The target is a maleylpyruvate isomerase family mycothiol-dependent enzyme from Janibacter.

Target sequence: MARDELWDAVDTHRSTTIDLLTGLDAPAWSTPSLCDGWTVRDVAGHLTMIGLSRGAIARIAVRHLGPTNRLIRESARDLARRSEPAEIVEQLRAIVGERATMPGLGVEDLLVDVIAHLHDIALPLEQTPAVPLADLALAADHAAGYRGRTAKVFRQLPWRGHRLVATDHHWASGDGPEIRGPMRDLFLLVTGRVSRPGDLTGPGVDALRGRP

Starting binder sequence: SSNLTMQDIFEILQTALQNLLEDGDDPDDDDVEDAKARLEATLREFGRDDPEEIEDVLEMFDVMVEELRKR

Modelled complex:
Amino acid sequence: MARDELWDAVDTHRSTTIDLLTGLDAPAWSTPSLCDGWTVRDVAGHLTMIGLSRGAIARIAVRHLGPTNRLIRESARDLARRSEPAEIVEQLRAIVGERATMPGLGVEDLLVDVIAHLHDIALPLEQTPAVPLADLALAADHAAGYRGRTAKVFRQLPWRGHRLVATDHHWASGDGPEIRGPMRDLFLLVTGRVSRPGDLTGPGVDALRGRP
Amino acid sequence: SSNLTMQDIFEILQTALQNLLEDGDDPDDDDVEDAKARLEATLREFGRDDPEEIEDVLEMFDVMVEELRKR
């Protein structure tokens, strides 16, 4: 996918997320998201971070220094708490069309982040977001390459060492016993979202069961 | 080329800044340059070899040090 098409996809998914949030009543903003320990409001707060200046991001990072590594988690809660839901939505609207990325990251990383957090919001609210299978596949392919010294969850993800095969799109990733299913479920699996493997099949599926 | 998540890069930056503070006195420019050399080595260890991406992270670290010095 060309670079301009990647940015268009990011803006499309930003807009889908904004439309979803705009439709929520006040209690829905407190719904737990797929990100452990984050509400819908916290996820939305996290998504506003890309719209901050480098100086503003730096001030947040300096404020959250401590004996344990402070994570984006604390920054997301600060961003969510300082603004009412309607203000968060307006901050997200202002981000549409922005071409900045977080330091050291590219547009593909942002595409993964936007699509994943759209699902973190939508699925607990019992909505299925309209994400093209090609975008899910592209994002999943990029995310399958993630390795981090501090991202233990990604290293311990049960899909590692398996071959993932989409049943509704021309896509496969990895080697080993097959895990087959809808592209959306494979994207969620690759990005470490906890879901039951209800639509997944193949010899690798038993490795997913019993995982915490 | 993209071996680290957004969260991982942010954690690496904050750890580098925390270590700079825990070395004692107000960090001088030599301390900052040593920290940046370690930061670059960490990025390369985890597969972030693109010079523009590395420089982007190092520039963000400079901004963080600048904010720290204002406190």

All structures and binding effects are inferred from computed predictions, not measured.

## Trial 1: L4F/M64A

Relative to the starting design, L4F/M64A is likely detrimental to binding. Binder L4 only grazes the target, while F4 rests against target Y146. A64 still meets target A58, but the binder shifts and its M60 and E67 lose touch with that residue. Trimming the methionine may weaken this patch, though either replacement could be responsible.

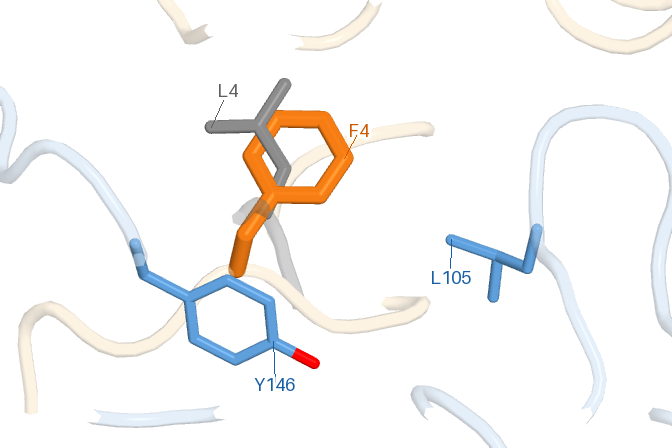
L4F near target L105 and Y146, with the old binder overlaid on the new pose (old side chain gray, new orange, target blue). Dashes in these pictures mark polar contacts in a single prediction; only those that persist from model to model count as bonds in the text.

## Trial 2: M60F

With M60F, predicted binding appears enhanced. The phenylalanine touches the same target residues as the methionine: R54, I57, A58 and P103. A broader, more rigid nonpolar side chain probably fills this largely hydrophobic site better. Binder V63 also gains contact with target A58. This variant becomes the parent.

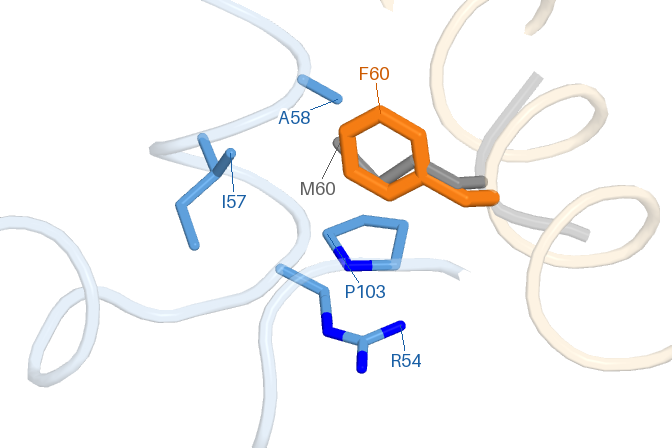
M60F among target R54, I57, A58 and P103.

## Trial 3: S1Y

The S1Y variant is predicted to bind about as strongly as the parent. Neither serine nor tyrosine holds a lasting contact from the binder's N-terminus, so the ring probably has nothing to contribute. The parent stays.

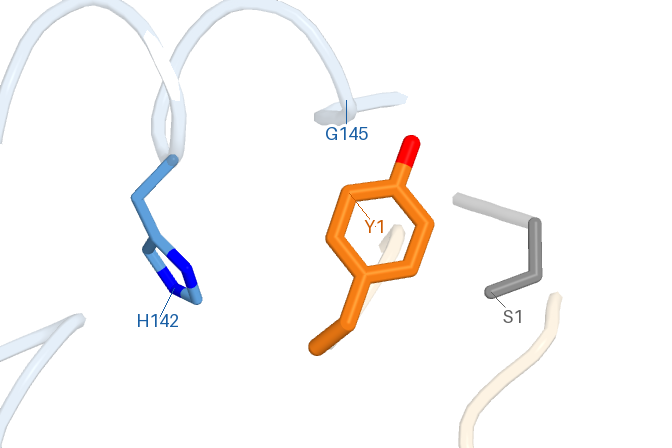
S1Y with target H142 and G145, the old binder overlaid on the new pose.

## Trial 4: F60H/E67Y

In the prediction, F60H/E67Y performs far worse than the parent. The variant cannot be placed reliably on the target, so its contacts are unknown. It puts a polar ring in binder F60's hydrophobic site and removes binder E67's salt bridge to target R59. Either change could be costly, and both are dropped.

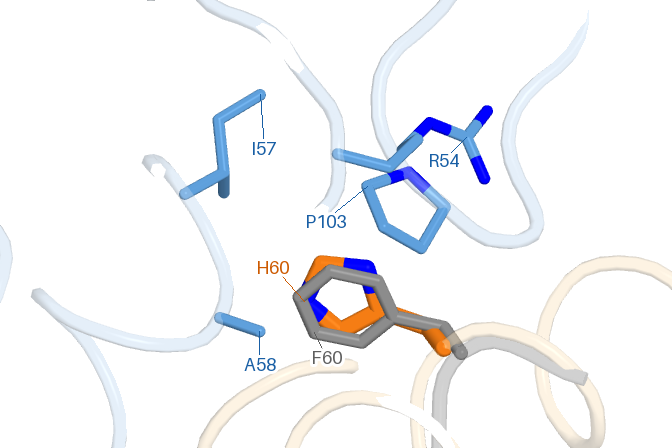
F60H with target R54, I57, A58 and P103, the variant overlaid on the parent's pose.

## Trial 5: F10N/E11D

F10N/E11D is likely neutral for binding. Binder F10 lies against target I57, A61, L71, M102 and P103, whereas N10 hydrogen-bonds to target T68. D11 keeps the glutamate's bond to target T150 and adds one to T68. These polar contacts may offset the lost hydrophobic ones. The parent is kept.

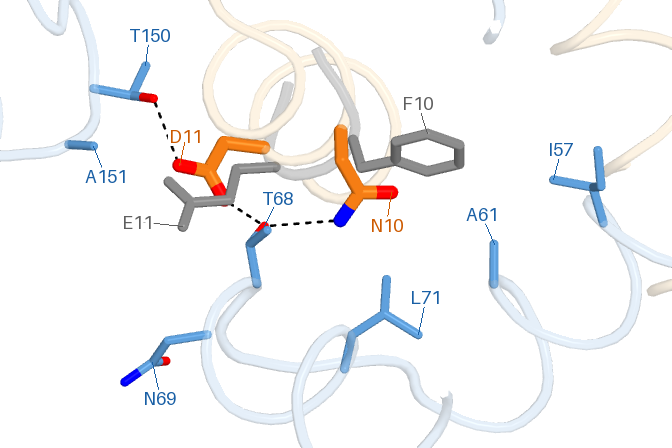
F10N/E11D with target I57, A61, T68, N69, L71, T150 and A151.

## Trial 6: F60Y

In the presence of F60Y, modelled binding appears greatly diminished. The ring keeps its neighbors and even adds a hydrogen bond to the backbone of target A58, but binder D8 and E11 each lose a bond to target T150. Since only a hydroxyl is added, the site seems to tolerate polarity poorly. F60 stays.

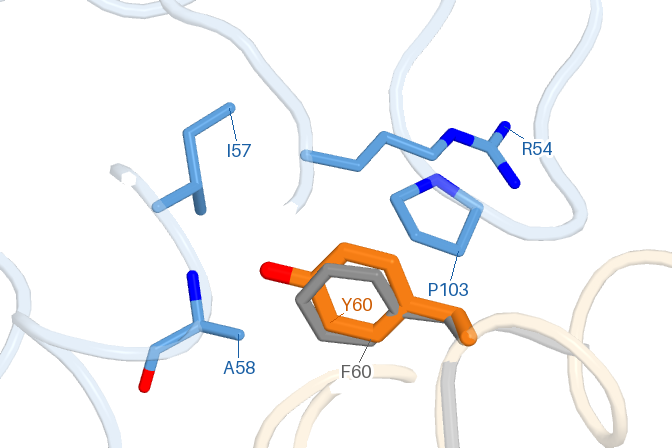
F60Y among target R54, I57, A58 and P103.

## Trial 7: E53R/D56L

The E53R/D56L variant is expected to bind about as well as the parent. Where binder E53 only brushes target G104, R53 forms salt bridges with target E108 and D109. L56, however, gives up the aspartate's salt bridge to target R54 and its hydrogen bond to the G104 backbone. Gain and loss may cancel, and neither replacement is kept.

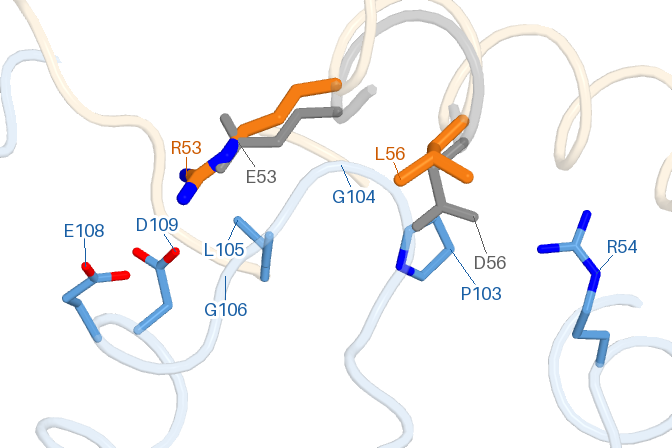
E53R/D56L with target R54, P103 to G106, E108 and D109.

## Trial 8: D8S/D56W

D8S/D56W fares far worse than the parent in the prediction. Binder D8 hydrogen-bonds to target T150 and A151, while the shorter serine merely skims target R149. W56 trades the aspartate's polar bonds for contact with target R54, M102 and P103, and the binder shifts. Losing both polar anchors may be the cause, as may the tryptophan's bulk. The pair is dropped.

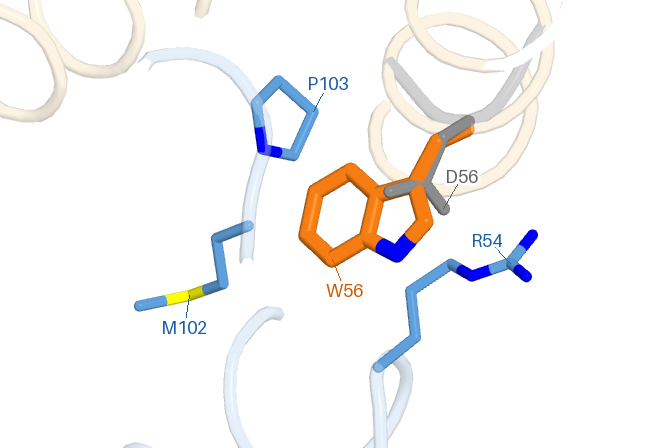
D56W with target R54, M102 and P103, the old binder overlaid on the new pose.

## Trial 9: M64Y

M64Y is likely detrimental to binding. The methionine sits against target A58, but the tyrosine lies on target A61 and V62. Binder Q14 loses its hydrogen bond to the A61 backbone, and binder L17 loses contact with target L65. The ring may crowd the binder's first helix away from the target. M64 stays.

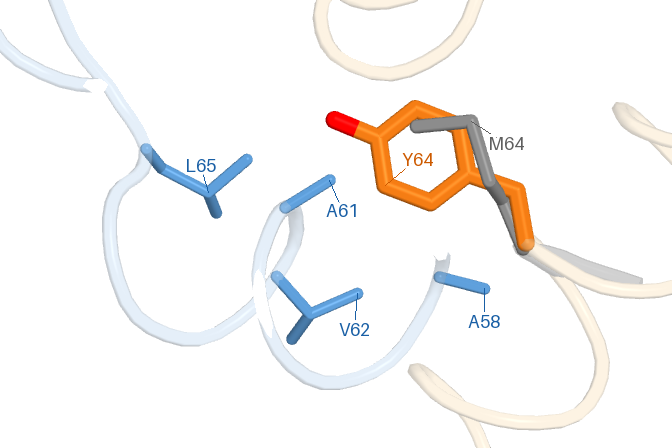
M64Y with target A58, A61, V62 and L65.

## Trial 10: L17R

With L17R, predicted binding appears sharply reduced. Binder L17 rests against target L65, and the arginine variant has no dependable binding position. A long, charged side chain probably suits this leucine pairing poorly, although there are no new contacts to confirm that. L17 is retained.

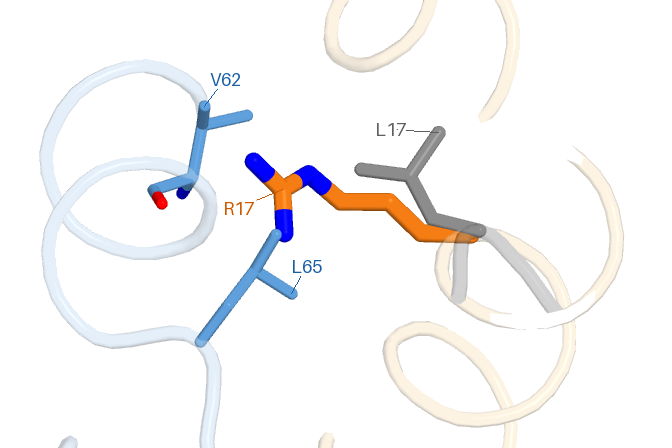
L17R near target V62 and L65, the variant overlaid on the parent's pose.

## Trial 11: M6Y/E11N

The M6Y/E11N variant is predicted to bind as strongly as the parent. Y6 preserves the methionine's contacts with target I72, M102 and L105 and also reaches target H46. N11 hydrogen-bonds to target T68 instead of T150. Both positions seem to accept a substitute that does a similar job. The parent stays.

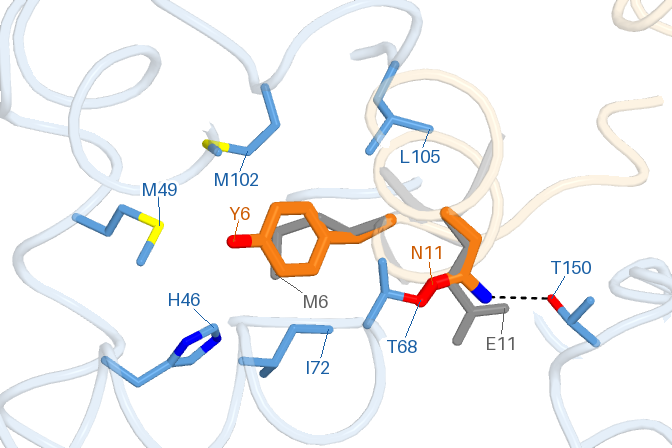
M6Y/E11N with target H46, M49, T68, I72, M102, L105 and T150.

## Trial 12: S2G/N3H

S2G/N3H performs on par with the parent in the prediction. Binder position 2 remains peripheral. H3 exchanges the asparagine's backbone bond to target R147 for a hydrogen bond to target D109 and contact with V112, H142, A143 and Y146. Binder T5 meanwhile loses target Y146 and F154, which may cancel the gain. Neither replacement is kept.

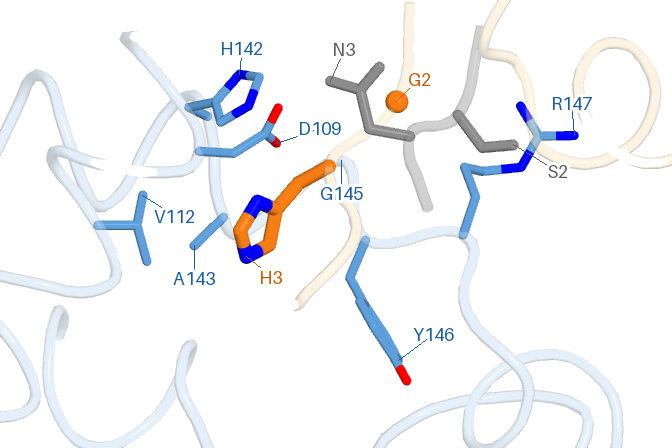
S2G/N3H with target D109, V112, H142, A143, G145, Y146 and R147.

## Trial 13: N3R/F10L

N3R/F10L is likely to leave binding about unchanged. R3 keeps the backbone bond to target R147 and adds hydrogen bonds to target H142 and G145. L10 retains target L71 but exchanges the phenylalanine's other partners for T68 and I72. Both positions appear adaptable, and the parent stands.

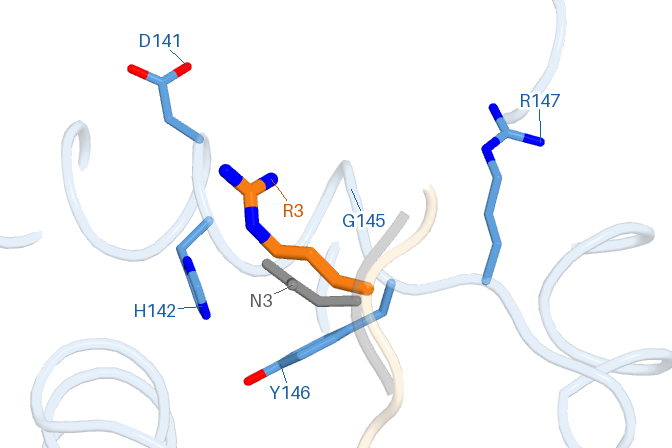
N3R with target D141, H142, G145, Y146 and R147.

## Trial 14: E11Q/F60Q

Under E11Q/F60Q, modelled binding appears much diminished. The binder adopts a different pose: position 11 moves from target T150 to M49 and I50, and position 60 leaves its hydrophobic site for T150. Polarity at 60 is the likelier cause, given the histidine and tyrosine variants, but it is not isolated here. The pair is dropped.

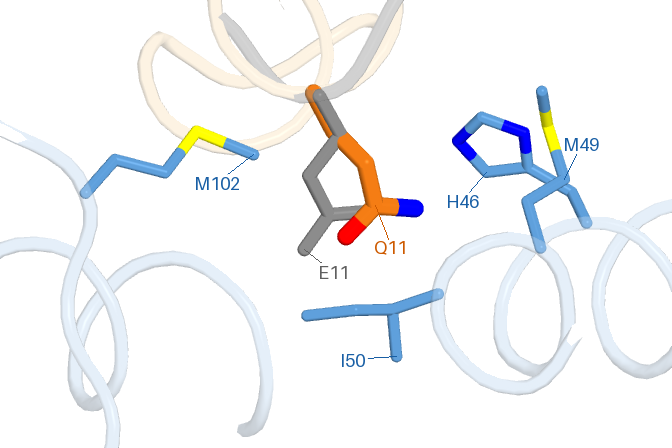
E11Q with target H46, M49, I50 and M102, the old binder overlaid on the new pose.

## Trial 15: Q7Y/E53K

The Q7Y/E53K variant is predicted to bind more strongly than the parent. Binder Q7 touches target N69 and I72, while Y7 also reaches T68, T150, V153 and F154, spanning two separate stretches of the target chain. K53 settles against target G104 and replaces a negative charge near the target's acidic E108 and D109, though it forms no salt bridge. Either replacement or both may help, and both are carried forward.

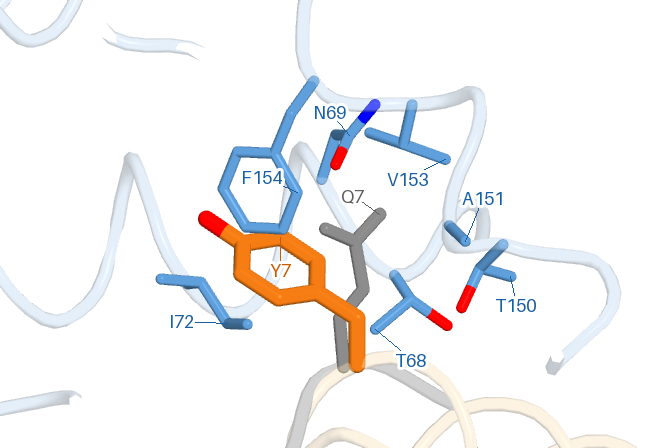
Q7Y with target T68, N69, I72, T150, A151, V153 and F154.

## The resulting design

The best design carries Q7Y/E53K/M60F. It is predicted to bind far better than the start, with a confidently modelled interface.

Final binder sequence: SSNLTMYDIFEILQTALQNLLEDGDDPDDDDVEDAKARLEATLREFGRDDPEKIEDVLEFFDVMVEELRKR

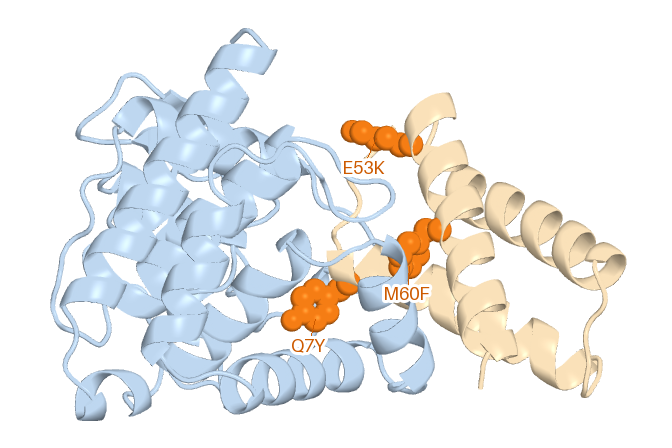
The final complex, with the target pale blue, the binder pale orange and the replaced side chains as orange spheres.

## What the target wants

The predictions favor nonpolar side chains against the target surface from R54 to L65. Binder position 60 does best with phenylalanine, and every variant with a polar group there fares far worse. Keep leucine at 17, against target L65, and methionine at 64, against A58 and V62. Avoid arginine at 17 and tyrosine at 64; alanine at 64 is also suspect.

Tyrosine at binder position 7, bridging the target's T68 and T150 regions, is favored together with lysine at 53, although their separate contributions are unknown.

Binder D8, D56 and E67 supply polar links to target T150, R54 and R59 respectively. None is replaced alone, so keeping them is a cautious choice, and D56 can be given up without predicted loss when R53 is present. Binder positions 1, 2, 3, 6, 10 and 11 accept various replacements, mostly tested in pairs, but extra contacts there bring no predicted gain.